Q: A tryptophan on one of the target's helices lies against a nanobody's CDR3 loop. The target is a DUF4440 domain-containing protein from Limimaricola, possibly just one domain of it.

Target sequence: MILPFPNLRPFPGSARKSIPPQEALLWKIERTLWGGRLSEARASTAADAVFILPDQSCPLRGVDIWTGWLQASDWSSVSLLDRLFTRSGGTILLAYRVSANQADSAIFEALCMSSFHLREGDWLRVSHQQTLLA

Starting nanobody: EVQLVESGGGLVQTGDSLRLSCAASGSTGTFLYWAWFRQAPGKQRELVARVNMYGSTNYADFAKVRFTISRDTAKQTVYLQMSSLRPEDTAVYYCAVTLFMRNYWGQGTQVTVSS

Computed backbone of the complex, before any changes:
Amino acid sequence: MILPFPNLRPFPGSARKSIPPQEALLWKIERTLWGGRLSEARASTAADAVFILPDQSCPLRGVDIWTGWLQASDWSSVSLLDRLFTRSGGTILLAYRVSANQADSAIFEALCMSSFHLREGDWLRVSHQQTLLA
Amino acid sequence: EVQLVESGGGLVQTGDSLRLSCAASGSTGTFLYWAWFRQAPGKQRELVARVNMYGSTNYADFAKVRFTISRDTAKQTVYLQMSSLRPEDTAVYYCAVTLFMRNYWGQGTQVTVSS
Repeated sequence: MILPFPNLRPFPGSARKSIPPQEALLWKIERTLWGGRLSEARASTAADAVFILPDQSCPLRGVDIWTGWLQASDWSSVSLLDRLFTRSGGTILLAYRVSANQADSAIFEALCMSSFHLREGDWLRVSHQQTLLA
Repeated sequence: EVQLVESGGGLVQTGDSLRLSCAASGSTGTFLYWAWFRQAPGKQRELVARVNMYGSTNYADFAKVRFTISRDTAKQTVYLQMSSLRPEDTAVYYCAVTLFMRNYWGQGTQVTVSS
């Protein structure tokens, strides 16, 4: 069945609705990629996850994902903007625009997507992709 | 490990030009961003200019007219051409790059502009 009203997010400035607890948890988990403890980001990511990053010439898996994250990021602030949440069966997709700043200036801006699967009671990230904004 | 070496700073007079250079070593691939920051005595470090891997540039308001960032990817080098220098441009200028979610910083080069 195809629904006639595919509007999945409100317009900017419209009345905000409370975020369901499950969605709020996944946004907290996603933020750990951007300045949380590395151990938390790794714990919420499946061992077989795939990352695609704009400055890496191949998809990353396993320990190769975390080689660059071994040292804490020194961003002065990070914002996850224009956030979208959708669920299709056993998969949740988070999409967002990230602005990662240094000295209060945007240094890194990208469109990002993460996918999560429910595995043995926990939502684990199984993919992450970044597209660098011009 | 990526290492950055800035050069080209010095003592100049109001109205002079300087060209700063920053060379990266460590053979580390394509950087997401190259950036110049500056820090004057008693002030917070501030962005001067940045250029991303696609060549897109951004400037702080004070730099838009007088400064130009450019890069030579074959030499792994970024430049800052500074024109019409003023005493308020006196600062330590730092180069930064971003690779694989990490920021790397140079040690800085002093620029002093006398009246």

How should I read the trials?

A: Every structure and change in binding is computed, not measured. Numbering runs sequentially along each chain, with no antibody scheme. Mutations are always in the binder, and each trial is compared with the reference, the best design so far.

Q: What's the binding verdict on p.Phe100Ser?

A: Unfavorable: weaker predicted binding. In CDR3, Phe100 rests against the target's Leu53, Gln56, Leu60, Thr67, Gly68 and Trp69. Serine keeps only Leu53 and a backbone hydrogen bond to the target's Asp55, and the pose shifts. It is probably too small to cover this largely nonpolar patch.

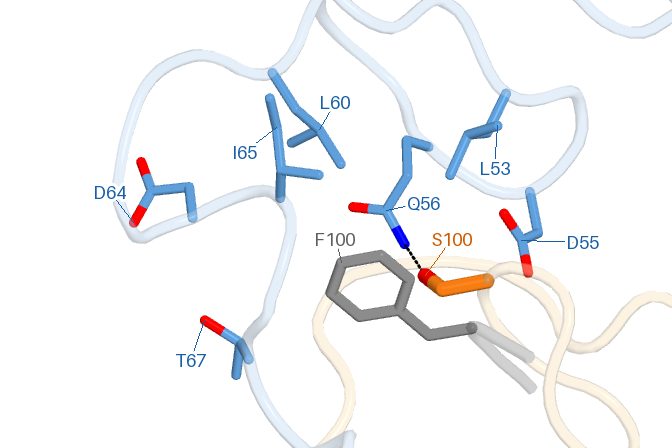
Close-up of p.Phe100Ser near Leu53, Gln56 and Leu60, with the old side chain gray, the new one orange and target residues blue. The close-ups each come from a single predicted structure, whose polar contacts are dashed; the text counts only contacts that most of the models share.

Q: Is p.Asn103Glu worth pursuing?

A: No, it is predicted to bind worse. Asn103, in CDR3, hydrogen-bonds to the target's Asp74 and touches Trp75. Glutamate trades these for the target's Ser73, Gln102 and Ser105, perhaps because its negative charge is unwelcome beside Asp74. The binder's Arg50 also loses a salt bridge.

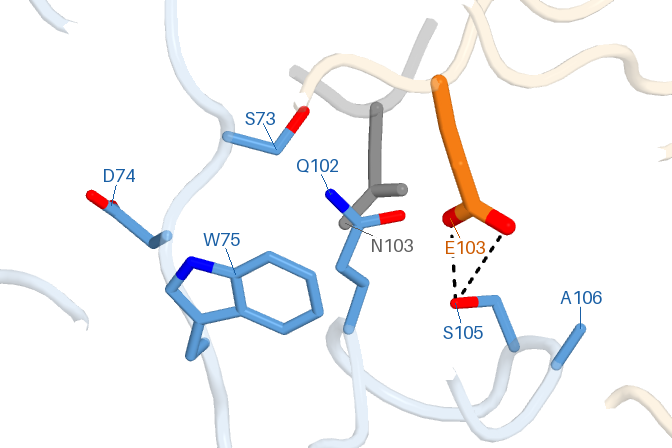
p.Asn103Glu with the target's Ser73, Asp74, Trp75 and Ser105.

Q: Does p.Met101Trp improve binding?

A: Yes, in the prediction, and it becomes the reference. Met101, in CDR3, touches only the target's Trp34 and Trp69. Tryptophan keeps both, adds Leu33, Phe51, Leu53, Trp66 and Phe108, and hydrogen-bonds to the backbone of Leu33. Its broad ring seems to fill an aromatic pocket, outweighing hydrogen bonds lost elsewhere.

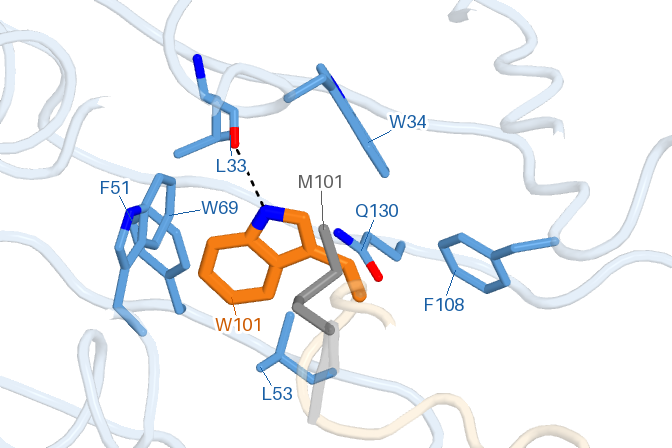
p.Met101Trp among the target's Leu33, Trp34, Phe51, Trp69 and Phe108.

Q: Tell me plainly whether p.Tyr104Leu helps or harms.

A: It harms predicted binding severely. In the reference, CDR3's Tyr104 hydrogen-bonds to the backbone of the target's Gly68 and lies against Gln71 and Ala72. Leucine has neither the flat ring nor the hydroxyl, and the model finds no reliable placement for the binder.

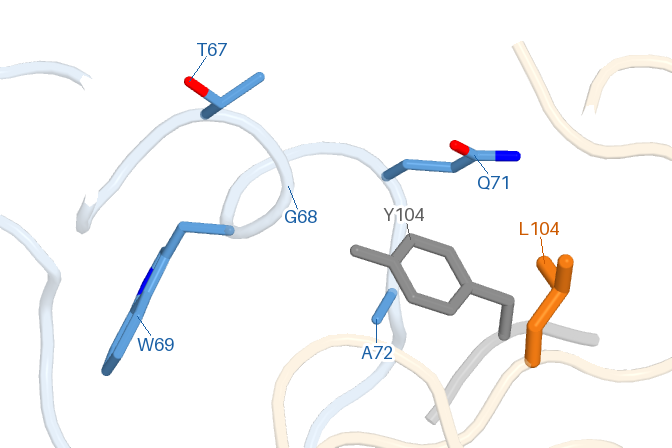
p.Tyr104Leu beside the target's Gly68, Gln71 and Ala72.

Q: Does binding get worse or better with p.Arg102Asn plus p.Asn103Gln?

A: Much worse, most likely. In the reference, Arg102 forms a salt bridge with the target's Asp74, while Asn103 pairs backbone to backbone with the target's Ser73. The variant has no dependable pose. Losing the charge is a plausible cause, but these two CDR3 mutations aren't separated.

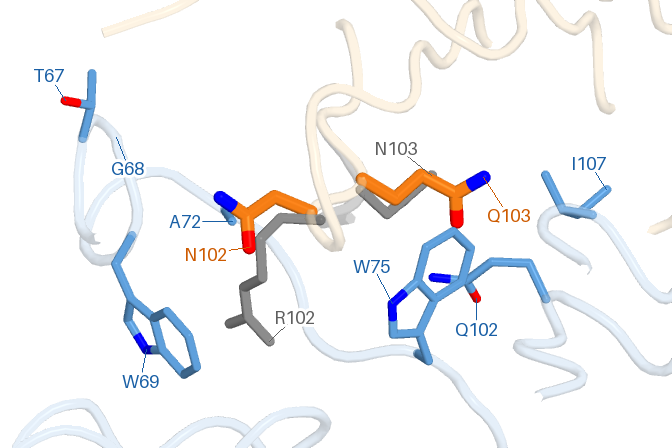
p.Arg102Asn and p.Asn103Gln laid onto the earlier design's pose, near the target's Trp69, Ala72 and Trp75.

Q: Relative to the reference, would p.Tyr33Leu with p.Tyr104Ala raise or lower binding?

A: Lower it sharply, the model suggests. Tyr33, in CDR1, covers the target's Ile107, Phe108 and Leu132. With both tyrosines gone, the docking is uncertain. Replacing Tyr104 alone has already proved costly, so this says little about leucine at 33.

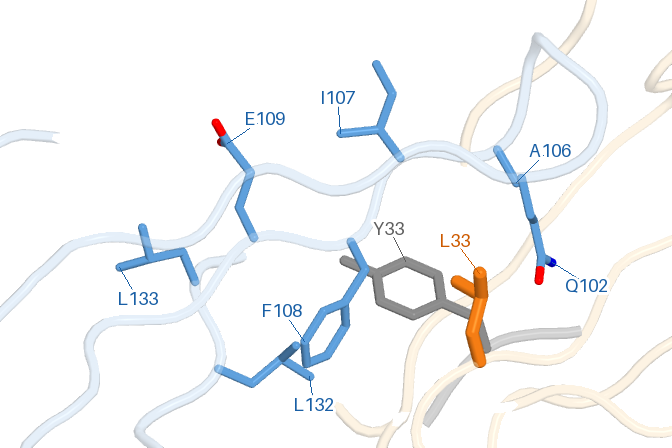
p.Tyr33Leu near the target's Ile107, Phe108 and Leu132.

Q: What's the verdict on p.Arg102Phe?

A: Very unfavorable: far weaker predicted binding. Besides pairing with the target's Asp74, arginine hydrogen-bonds to the backbone of Gly35 and touches Trp69 and Ala72. Phenylalanine offers bulk without charge or a donor, and no trustworthy pose emerges. The polar tip probably matters.

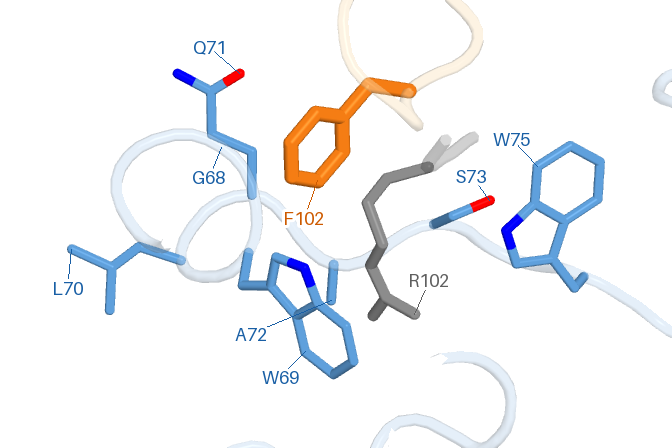
p.Arg102Phe near the target's Trp69, Ala72 and Trp75.

Q: Is p.Leu99Ala worth pursuing?

A: No, it is expected to bind far worse. Leu99, in CDR3, leans on the target's Asp55, which alanine scarcely reaches, and several framework contacts disappear. So small a direct loss hardly explains the drop; leucine may support the loop's shape.

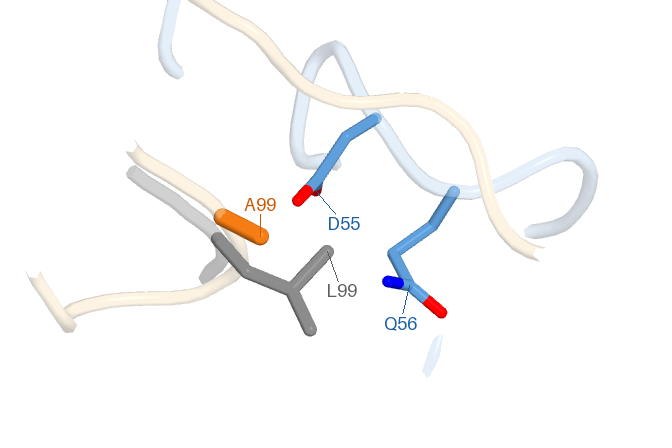
p.Leu99Ala beside the target's Asp55 and Gln56.

Q: Does p.Leu99Ile improve binding?

A: No, it's predicted to be roughly neutral, so leucine stays. Isoleucine only grazes the target's Asp55 and Gln56, yet keeps leucine's volume. That suggests bulk here counts for more than the contact with Asp55.

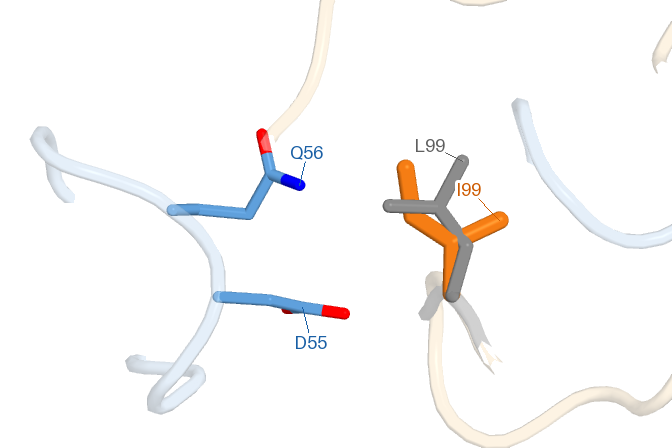
p.Leu99Ile beside the target's Asp55 and Gln56.

Q: Does p.Tyr33Asn help or harm?

A: It helps in the model, and joins the reference. Asparagine gives up tyrosine's contacts with the target's Phe108 and Leu132, but stays against Ile107 and hydrogen-bonds to its backbone. A short polar side chain may suit this strand's exposed backbone.

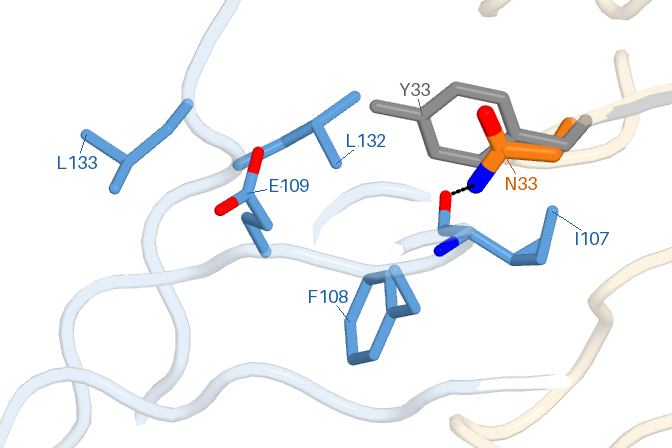
p.Tyr33Asn with the target's Ile107, Phe108 and Leu132.

Q: Is binding worse or better with p.Tyr104Gly?

A: Far worse, most likely. Glycine removes the side chain lying along the target's Gly68, Gln71 and Ala72, and may loosen the loop too. The model cannot settle on a pose.

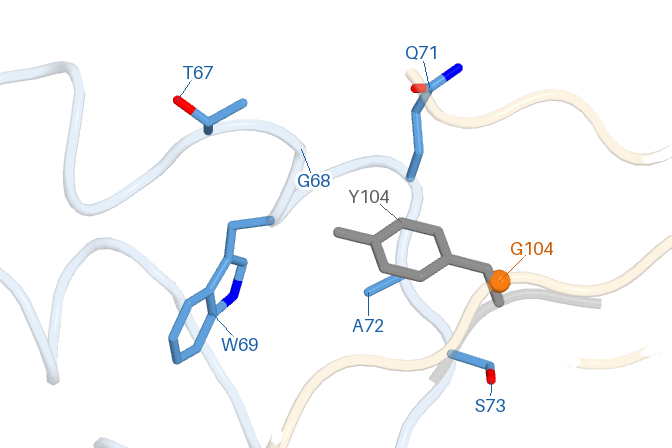
p.Tyr104Gly laid onto the earlier design's pose, near the target's Gly68, Gln71 and Ala72.

Q: Would p.Asn33Tyr with p.Leu99His raise or lower binding?

A: Lower it greatly, by prediction. Tyr33 regains the target's Phe108 and Leu132, and His99 hydrogen-bonds to the target's Asp55, so the contacts don't explain the loss. The pair undoes a favorable mutation, and histidine may add a cost of its own.

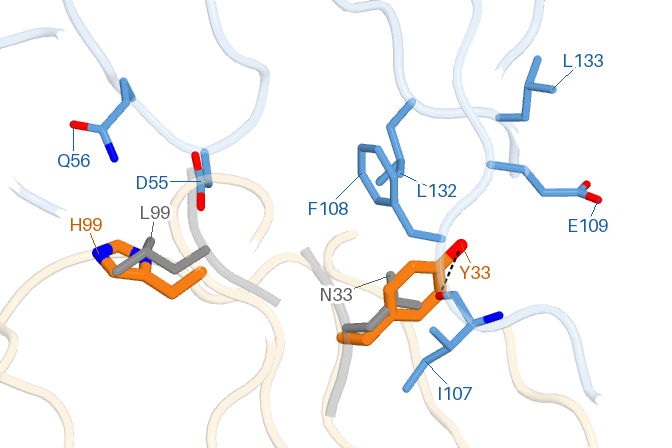
p.Asn33Tyr and p.Leu99His with the target's Ile107, Phe108 and Asp55.

Q: What's the verdict on p.Tyr104Val?

A: Strongly unfavorable: much weaker computed binding. The binder still docks, but valine makes no lasting contact, apparently too short to reach the target's Gly68, Gln71 and Ala72 as tyrosine does. The binder's Leu32, Asn33 and Arg50 also lose contacts.

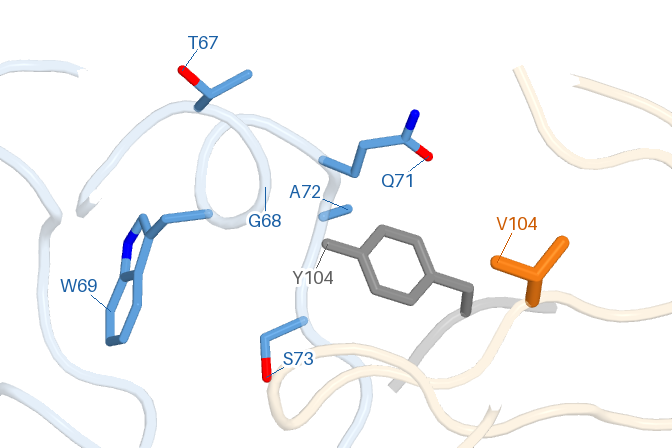
p.Tyr104Val near the target's Gly68, Gln71 and Ala72.

Q: Is p.Met53Tyr with p.Leu99Tyr worth pursuing?

A: Yes, it is predicted to bind better, and both mutations enter the reference. In CDR2, Met53 touches the target's Pro54 and Leu132, whereas Tyr53 has no stable partner. Tyr99 merely brushes the target's Asp55, Gln56 and Thr67.

The gain may be indirect: the binder's Thr28 now hydrogen-bonds to the target's Gln56, Thr30 meets Asp55, and Val2 bonds through its backbone to Gln71. Neither mutation can be credited alone.

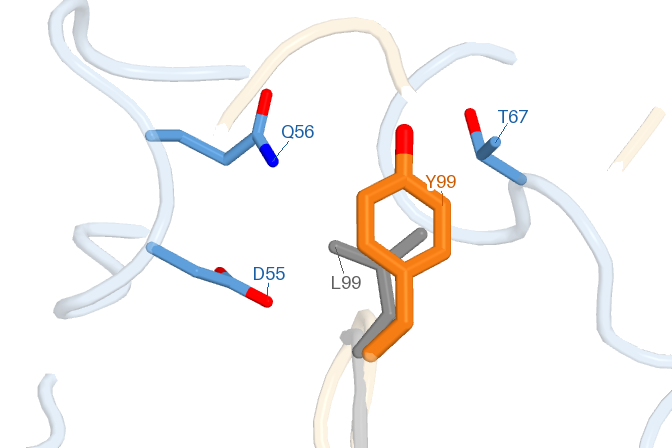
p.Leu99Tyr near the target's Asp55, Gln56 and Thr67.

Q: Does p.Asn103His improve binding?

A: No, it's about neutral in the model, and asparagine stays. Histidine keeps the backbone pairing with the target's Ser73 and the contact with Trp75, adding Gln102. A bond between backbones can survive a side-chain swap, which may explain the tolerance.

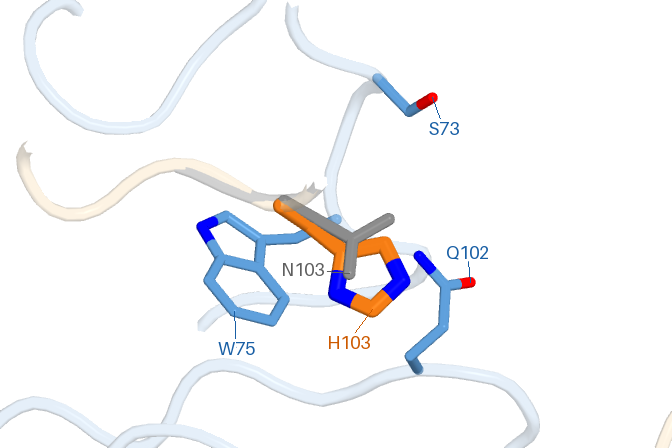
p.Asn103His with the target's Ser73, Trp75 and Gln102.

Q: Does p.Tyr104Glu help or harm?

A: It harms predicted binding badly, leaving no credible pose. Glutamate is polar, but lacks a ring to lay against the target's Gln71 and Ala72, and its carboxylate cannot donate a hydrogen bond to the backbone carbonyl of Gly68.

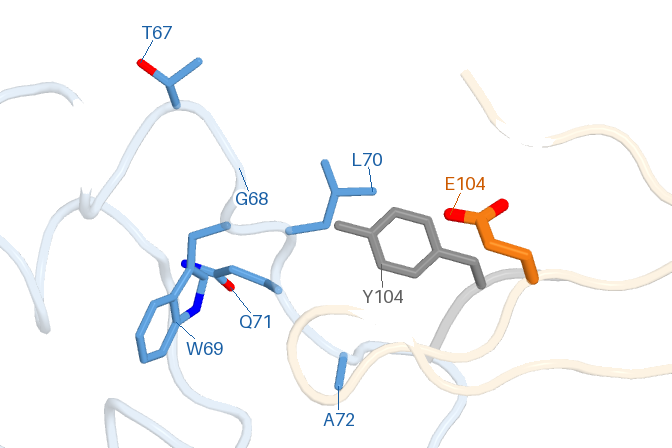
p.Tyr104Glu near the target's Gly68, Gln71 and Ala72.

Q: Is binding worse or better with p.Thr30Arg?

A: Most likely neither, so threonine stays. This CDR1 position keeps its backbone hydrogen bond with the target's Asp55, but arginine loses threonine's packing there and forms no salt bridge. A nearby opposite charge doesn't guarantee a pairing.

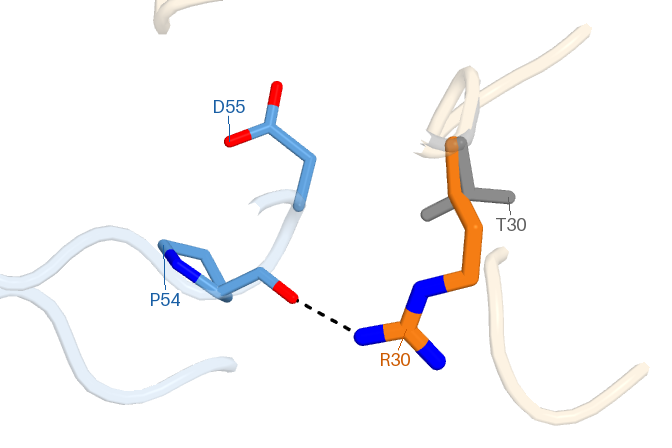
p.Thr30Arg beside the target's Pro54 and Asp55.

Q: Which design comes out best overall?

A: The one carrying p.Tyr33Asn, p.Met53Tyr, p.Leu99Tyr and p.Met101Trp. Its predicted binding is far better than the starting design's, and its interface is modelled with confidence.

Final sequence: EVQLVESGGGLVQTGDSLRLSCAASGSTGTFLNWAWFRQAPGKQRELVARVNYYGSTNYADFAKVRFTISRDTAKQTVYLQMSSLRPEDTAVYYCAVTYFWRNYWGQGTQVTVSS

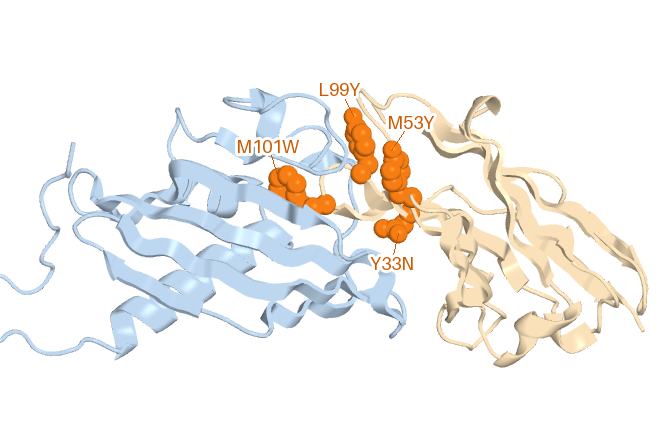
The whole final complex, with the target pale blue, the binder pale orange and side chains that differ from the start as orange spheres.

Q: What does this target want from a binder?

A: The predictions favor an interface carried by CDR3. Tryptophan at binder position 101 fills the pocket around the target's Trp34, Phe51, Trp69 and Phe108, and phenylalanine at 100 covers the patch around Leu53 and Leu60. Arginine at 102 pairs with the target's Asp74, while tyrosine at 104 supplies a ring and hydrogen bond near Gly68.

Around that core, they favor asparagine over tyrosine at binder position 33, against the backbone of the target's Ile107, and a bulky residue at 99, though tyrosine's gain there comes only alongside Tyr53. Position 30 tolerates arginine and 103 histidine, without benefit.

They argue against shrinking 99 or 100, removing the charge at 102, putting glutamate at 103 and replacing Tyr104, where every substitute tried is predicted to weaken binding greatly.